Engineer: The target is bacterial 2-C-methyl-D-erythritol 2,4-cyclodiphosphate synthase: MGNSTRIGQGIDVHPLVEGRPLIVGGVGIPYDRGLEGDTDGDVLTHALMDAILGALALGDLGTYFKSDDPRVQGASSLTLLQQVVVMMKHHGYQLVSADMTIVAQKPKMAPYILAMRENLSRVCECDLDRMSVKATTTDHLGALGREEGIMALCVVLLGI

The starting binder is a nanobody: QVKLEESGGGLVQAGGSLRLSCAASGRTSSIYYTGWFRQTPGKERELVAAIIFSNGDTHYADSVKGRFTISRDNAKSTVYLQMNSLKPEDTAVYYCAAFLDGDPYYYWGPGTQVTVSS

Modelled complex:
């Protein structure tokens, strides 16, 4: 194995707005509002991308996916994740494990978690049991508890 | 692209029923779910009901549960909203919206007015 393991983390937050579909972990979730962003606003996929880039000391999403890039405007975040996975493999690494948390007051995430894990593990080319997704609320505290947005956190372990 | 067209709106007395239709054309095989939204002046659009095409799961707003039923005719690419026991509070413009795999935007119909008189 050597000493070639790396840890990374990502945190992302997007506001909830009317008129957009809610997309989390590549899953469309019927809801009154969706997440705003230059892309599809997929806060969970973004946190995973930042975690991978961070583990490689390659910076963050904003370094590689500029808001004025036509390839970013309206893009599926799973497509952008595929590009980050290519970068990871180019550096000689693979995803060993990811552990993620969605922080949202509503909607309930539980019915969609398996599909999120399936989407993310498929794109990352890892086994399903390496891709953990959990959800929690803030018990109505703060901006997330007032349903102003959704946050996602991700920690990854990369290896050779 | 997908084009959506609603029909079936109109004026109805409280306690009555209406059936809304949302006909889809174009890339209808890419639709992941179709939803019905409603909007009154000065308020945000509210999701009323949705049906997920892959498994038939349905979702309803609390305010319409037990009164409204969403259904789909797969052969015609048409989604229906059966609205029973209508109340004056159900008065709104009703829009259908389609969410397509890989596309982060809704495709919207032009809307149909539903007016429930007391």
């Amino acid at each position: 194995m050597g000493n070639s393991t790396r840890i990374g983390q990502g945190i992302d937050v997007h506001p909830l707005v009317e008129g957009r579909p809610l997309i989390v972990g590549g899953v469309g979730i019927p809801y009154d509002r969706g997440l705003e962003g230059d892309t599809d606003g997929d806060v969970l996929t973004h946190a995973l991308m930042d975690a991978i880039l961070g583990a490689l000391a390659l910076g963050d999403l904003g370094t590689y996916f500029k808001s004025d890039d036509p390839r970013v405007q309206g893009a599926s975040s799973l497509t952008l994740l595929q590009q980050v996975v290519v970068m990871m493999k180019h550096h000689g690494y693979q995803l060993v494990s990811a552990d993620m948390t969605i922080v949202a007051q509503k909607p309930k995430m539980a019915p969609y978690i398996l599909a999120m894990r399936e989407n993310l593990s498929r794109v990352c080319e890892c086994d399903l049991d390496r891709m953990s997704v959990k959800a929690t609320t803030t018990d109505h505290l703060g901006a997330l508890g007032r349903e102003e947005g959704i946050m996602a956190l991700c920690v990854v372990l990369l290896g050779i | 692209q997908v084009k959506l067209e609603e029909s079936g709106g109109g004026l109805v007395q409280a306690g009555g029923s209406l059936r809304l239709s949302c006909a889809a054309s174009g890339r209808t095989s890419s639709i992941y779910y179709t939803g019905w939204f409603r909007q009154t002046p000065g308020k945000e659009r509210e999701l009323v009901a949705a049906i997920i095409f892959s498994n038939g799961d349905t979702h309803y707003a609390d305010s319409v549960k037990g009164r409204f039923t969403i259904s789909r005719d797969n052969a015609k690419s048409t989604v229906y909203l059966q609205m029973n026991s209508l109340k004056p509070e159900d008065t709104a413009v009703y829009y259908c919206a389609a969410f397509l795999d890989g596309d982060p935007y809704y495709y919207w119909g032009p809307g149909t007015q539903v007016t429930v008189s007391s």

Where do they meet?

Analyst: On target loops, mainly Glu18 to Asp32, plus Asp40 and Gly74. Numbering each chain sequentially, the binder's Tyr33, Leu47, Ala50, Ile52 and His59 gather around the target's Pro30, while its CDR3 loop covers Pro21 and reaches Gly74. All structures and effects here are predicted, and none comes from measurement.

Engineer: What does glutamate in place of the binder's Asp103 do?

Analyst: Asp103, in CDR3, has no consistent target contact. The substitution is a predicted gain and is carried forward. Glu103 only grazes the target's Pro21 and Ile23, and the binder's Tyr105 loses its packing on Gly74. Extra reach may help, but the contacts explain little.

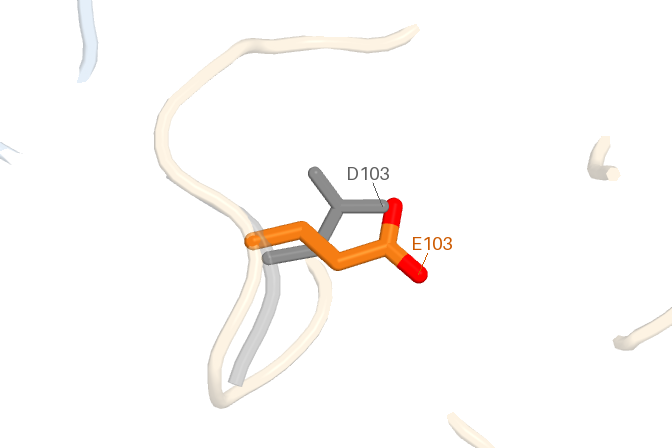
Glutamate in place of Asp103, with the old side chain gray and the new orange; target residues, blue in close-ups, are too distant to appear here. Each close-up shows one of several predicted models, with close polar atoms joined by dashes; the text goes by what most predictions agree on, which may be fewer bonds.

Engineer: And phenylalanine in place of Tyr33?

Analyst: This CDR1 tyrosine lies against the target's Gly28, Ile29 and Pro30. The predicted effect is negative. Phenylalanine keeps those contacts, so they don't show why removing the hydroxyl costs anything.

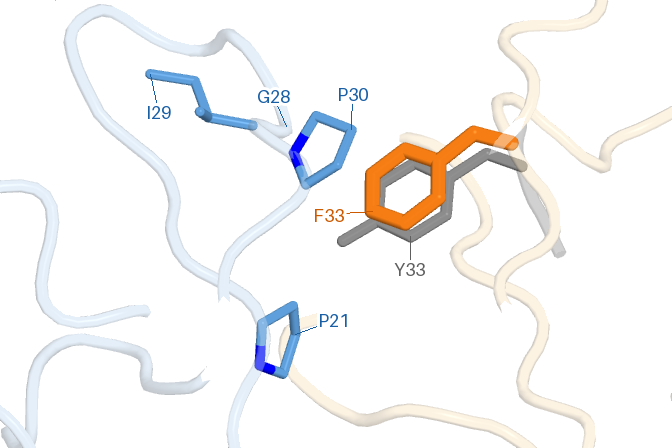
Phenylalanine in place of Tyr33, with target Pro21, Gly28, Ile29 and Pro30.

Engineer: Suppose CDR3 takes isoleucine in place of Phe99, phenylalanine in place of Pro104 and alanine in place of Tyr105.

Analyst: On the target, Phe99 covers Pro21, Ile23 and Gly28, Pro104 meets Asp40 and Gly74, and Tyr105 brushes Pro21. The variant is computed to be unfavorable. Ile99 retains only Pro21, Phe104 adds Arg20 and Thr39, and Ala105 still brushes Pro21. In CDR1, Tyr32 settles onto Gly28 while Tyr33 leaves Ile29. No single substitution can be blamed from this variant.

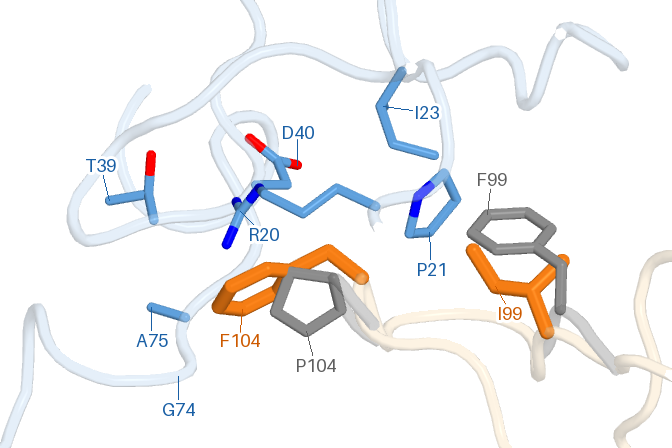
Phenylalanine in place of Pro104 and isoleucine in place of Phe99, with target residues including Arg20, Pro21, Ile23, Asp40 and Gly74.

Engineer: What about isoleucine in place of Phe99 alone?

Analyst: Replacing the ring that spans Pro21, Ile23 and Gly28 brings a large predicted loss. Again only Pro21 remains, and CDR1 shifts the same way. Isoleucine branches close to the backbone and may fit poorly here. The previous variant's other two substitutions apparently softened the damage.

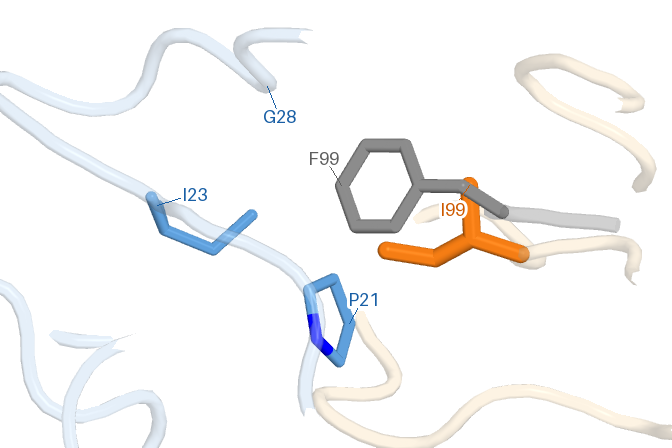
Isoleucine in place of Phe99, with target Pro21, Ile23 and Gly28.

Engineer: How does tryptophan in place of Asp101 fare?

Analyst: Asp101, in CDR3, just reaches the target's Gly26. The substitution is predicted to be strongly deleterious. No reliable pose emerges, so I can only suggest that the bulky ring crowds the loop or that the aspartate supports its shape.

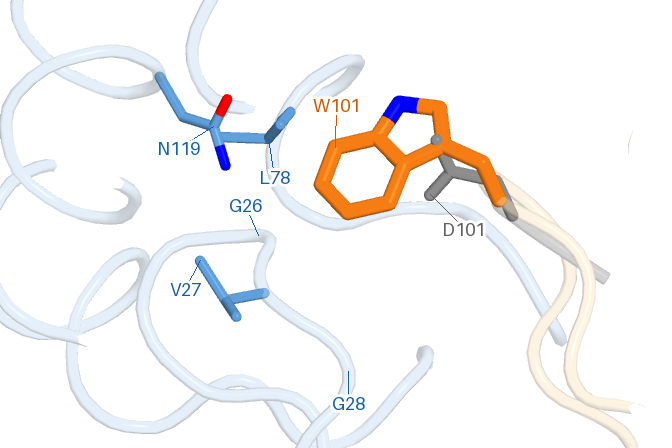
Tryptophan in place of Asp101, with target Gly26, Val27, Gly28, Leu78 and Asn119.

Engineer: Consider asparagine in place of Ile52, valine in place of Gly102 and phenylalanine in place of Tyr106.

Analyst: Ile52, in CDR2, rests on the target's Pro30. In CDR3, Gly102 skims Ser76, and Tyr106 lies along Gly19, Arg20 and Pro21. The predicted effect is strongly negative, and the binder's placement becomes uncertain. A polar group beside Pro30, a stiffer loop or the missing hydroxyl could each contribute.

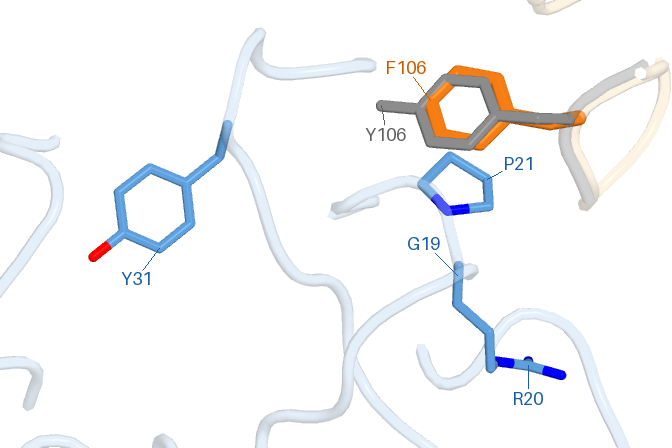
Phenylalanine in place of Tyr106, with target Gly19, Arg20, Pro21 and Tyr31.

Engineer: And serine in place of Tyr33?

Analyst: That removes the ring lying on Gly28, Ile29 and Pro30, and it is computed to be highly unfavorable. There is no dependable pose. Serine is probably too small and polar to cover this nonpolar stretch.

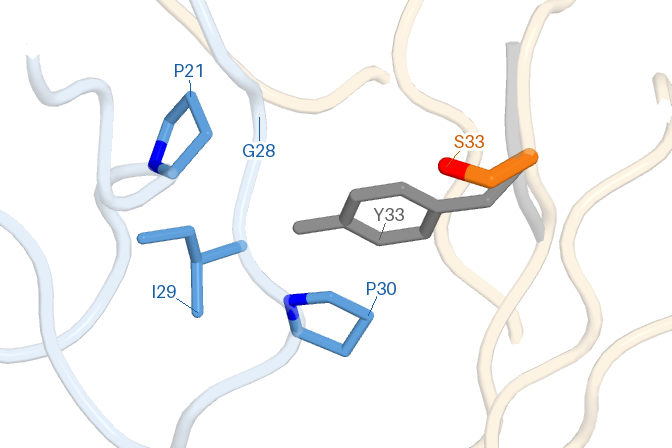
Serine in place of Tyr33, overlaid on the earlier pose, with target Pro21, Gly28, Ile29 and Pro30.

Engineer: What happens with histidine in place of Tyr32?

Analyst: Tyr32, in CDR1, makes only glancing contact with the target's Gly28. The substitution is predicted to be beneficial, so it joins Glu103 in the best design so far. Histidine touches Gly28 just as lightly, which leaves the gain unexplained.

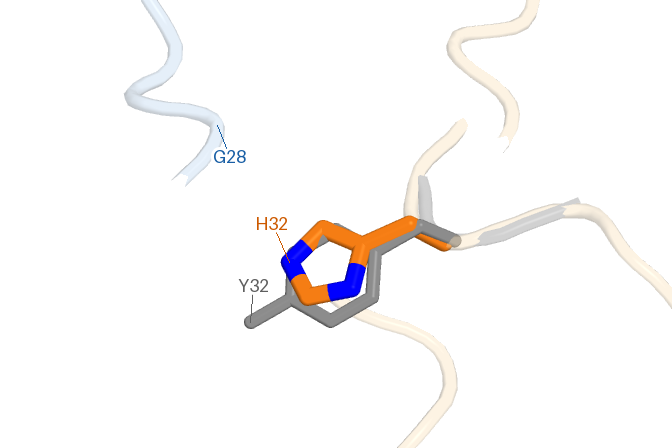
Histidine in place of Tyr32, with target Gly28.

Engineer: Take valine in place of Tyr33, valine in place of Ala50 and proline in place of Tyr106.

Analyst: Tyr33 and CDR2's Ala50 both sit against the target's Pro30, and Tyr106 covers Gly19 to Pro21. Together the substitutions give a large predicted loss, with no trustworthy pose. Losing both rings, adding bulk at position 50 and constraining the backbone with proline are all plausible causes.

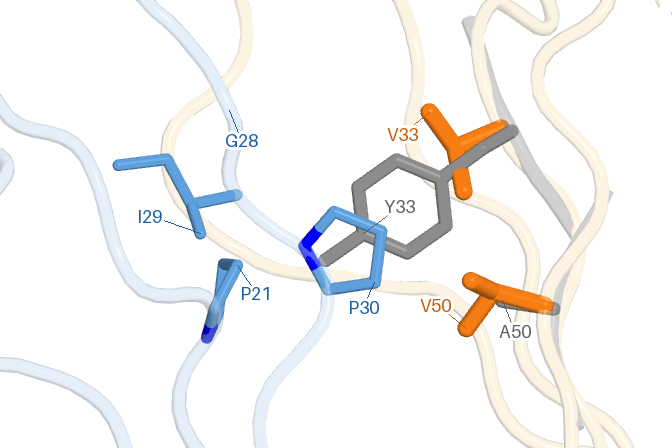
Valine in place of both Tyr33 and Ala50, overlaid on the earlier pose, with target Pro21, Gly28, Ile29 and Pro30.

Engineer: With His32 present, what does phenylalanine in place of Tyr33 do?

Analyst: The tyrosine still rests on Gly28, Ile29 and Pro30. This time the substitution is predicted to be neutral, and it isn't kept. Phenylalanine preserves those contacts, suggesting that the ring does the packing and that the hydroxyl's value may depend on its neighbors.

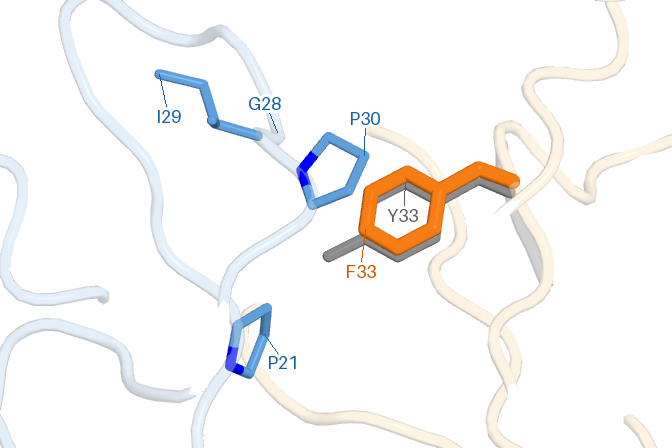
Phenylalanine in place of Tyr33, beside target Pro21, Gly28, Ile29 and Pro30.

Engineer: How about serine in place of Tyr106?

Analyst: Tyr106 runs along the target's Gly19, Arg20 and Pro21. The predicted effect is sharply negative, and no clear binding pose remains. Serine offers a hydroxyl too, but presumably cannot replace the ring's broad surface.

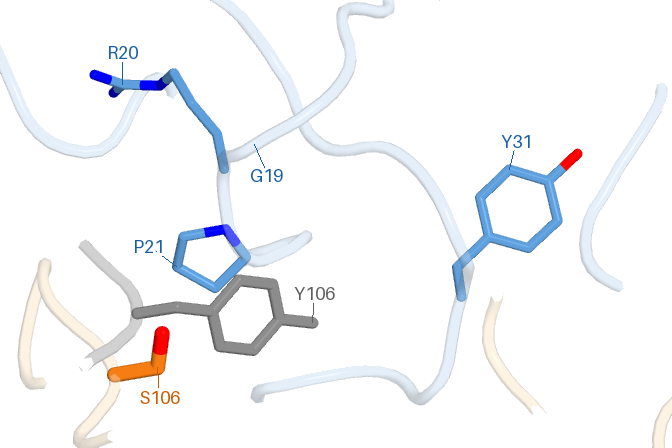
Serine in place of Tyr106, with target Gly19, Arg20, Pro21 and Tyr31.

Engineer: What of tryptophan in place of Tyr33, glycine in place of Ile52 and arginine in place of Tyr105?

Analyst: Tyr33 and Ile52 share the target's Pro30, while Tyr105 lightly touches Arg20, Pro21 and Gly74. The combination is predicted to be severely deleterious and cannot be placed reliably. Tryptophan may be too large, glycine may leave a gap, and arginine may repel Arg20, but their effects can't be separated.

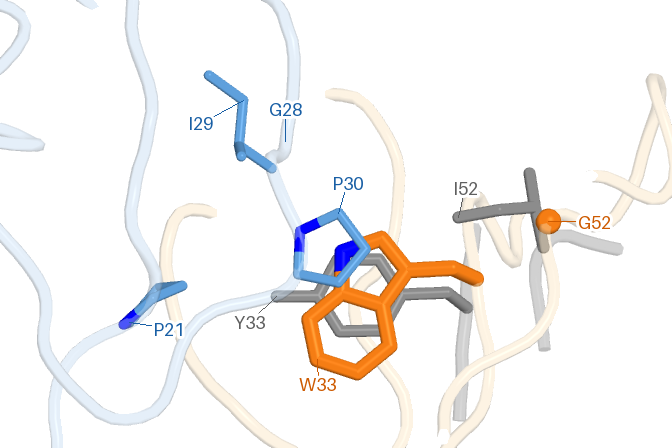
Tryptophan in place of Tyr33 and glycine in place of Ile52, with target Pro21, Gly28, Ile29 and Pro30.

Engineer: Now phenylalanine in place of Tyr33, aspartate in place of Gly56 and leucine in place of Phe99?

Analyst: Tyr33 covers the target's Gly28 to Pro30, Gly56 in CDR2 has no lasting contact, and Phe99 meets Pro21, Ile23 and Gly28. The variant is computed to be favorable, and all three substitutions are carried forward. Phe33 keeps the tyrosine's contacts, Asp56 stays clear of the target, and Leu99 holds only Pro21. The binder's His32 now packs against Gly28 and hydrogen-bonds to its backbone, while Tyr105 packs against Arg20.

Leucine gives up the same contacts as isoleucine did, so their loss alone can't explain the earlier result. Its shape may fit better, or the new hydrogen bond may compensate, but no substitution can be credited individually.

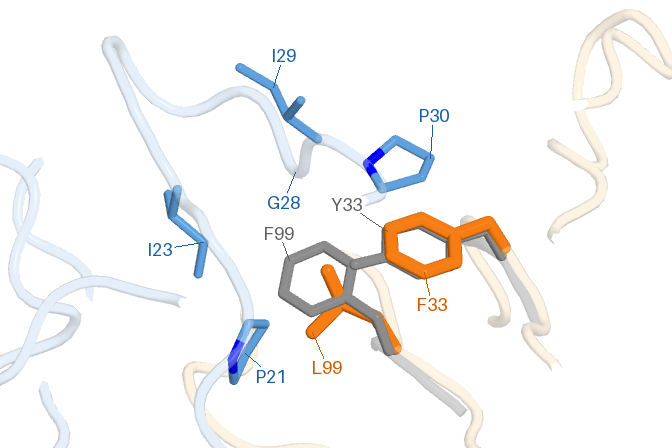
Phenylalanine in place of Tyr33 and leucine in place of Phe99, with target Pro21, Ile23, Gly28, Ile29 and Pro30.

Engineer: What does leucine in place of Ala50 do?

Analyst: Ala50's methyl group sits against the target's Pro30. The result is a large predicted loss. Leu50 only grazes Pro30 and Tyr31, and packing disappears between the binder's Phe33, Glu44 and Leu47 and the target's Ile29, Glu18 and Pro30, respectively. Tyr105 gains a hydrogen bond to the target's Thr39 backbone, but the larger side chain seems to wedge the surfaces apart.

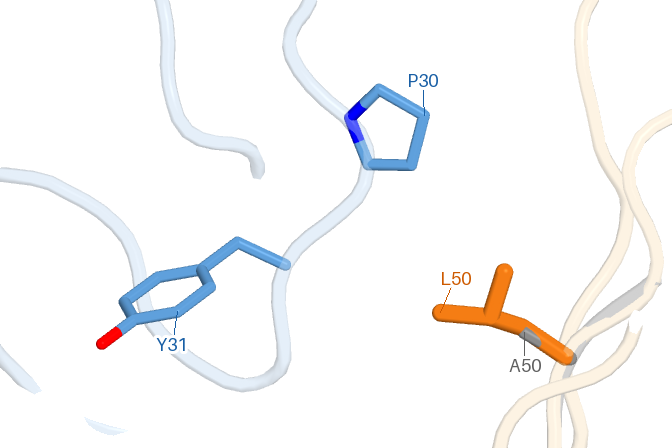
Leucine in place of Ala50, with the old binder overlaid on the new pose and target Pro30 and Tyr31.

Engineer: And glutamate in place of Tyr106?

Analyst: Here Tyr106 rests on the target's Arg20 and Pro21. The substitution is computed to be very unfavorable, leaving no credible pose. Glutamate could in principle pair with Arg20, but as with serine, the missing ring probably matters more.

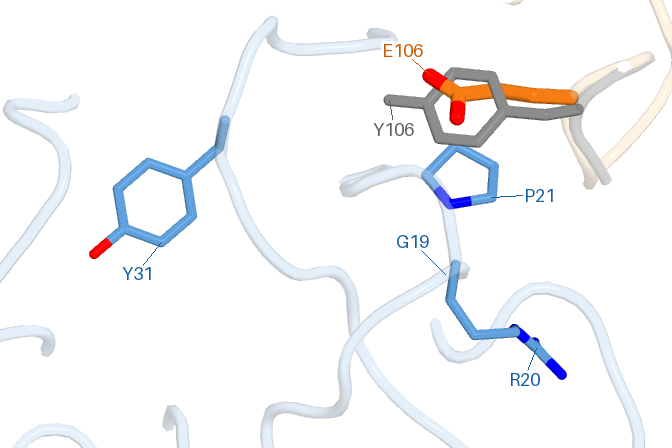
Glutamate in place of Tyr106, overlaid on the earlier pose, with target Gly19, Arg20, Pro21 and Tyr31.

Engineer: What about serine in place of Pro104?

Analyst: Pro104 contacts the target's Asp40 and Gly74. The variant is predicted to be neutral and is not adopted. Ser104 keeps Asp40 and hydrogen-bonds to the Gly74 backbone, while the binder's Tyr105 loses its packing on Arg20. These changes may cancel.

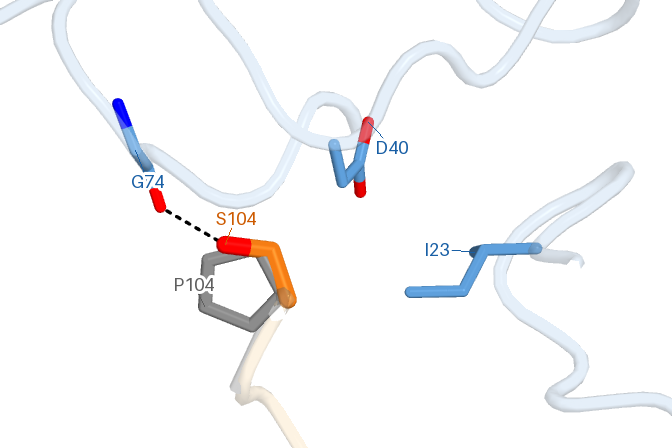
Serine in place of Pro104, with target Ile23, Asp40 and Gly74.

Engineer: Which design is best overall?

Analyst: The one with His32, Phe33, Asp56, Leu99 and Glu103, a large predicted gain over the start, with a confidently modelled interface: QVKLEESGGGLVQAGGSLRLSCAASGRTSSIHFTGWFRQTPGKERELVAAIIFSNDDTHYADSVKGRFTISRDNAKSTVYLQMNSLKPEDTAVYYCAALLDGEPYYYWGPGTQVTVSS

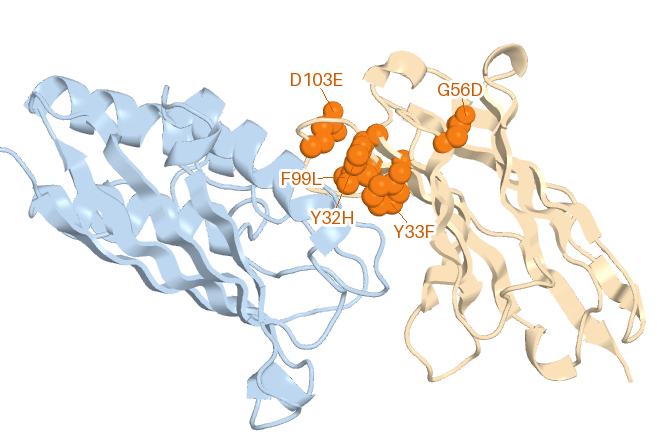
The final complex, with the target pale blue, the binder pale orange and side chains that differ from the start as orange spheres.

Engineer: So what does this target want from a binder?

Analyst: The predictions favor a snug fit around the target's Pro30, with phenylalanine or tyrosine at binder position 33 and a small alanine at 50. Leu47, Ile52 and His59 complete that patch, though none is varied alone. Beside it, they favor histidine at 32, which can hydrogen-bond to the target's Gly28 backbone.

In CDR3, they favor tyrosine at 106 over the target's Arg20 and Pro21, phenylalanine or, in the final combination, leucine at 99, and glutamate over aspartate at 103. Position 104 accepts proline or serine. They weigh against serine at 33, serine or glutamate at 106, isoleucine at 99, leucine at 50 and tryptophan at 101.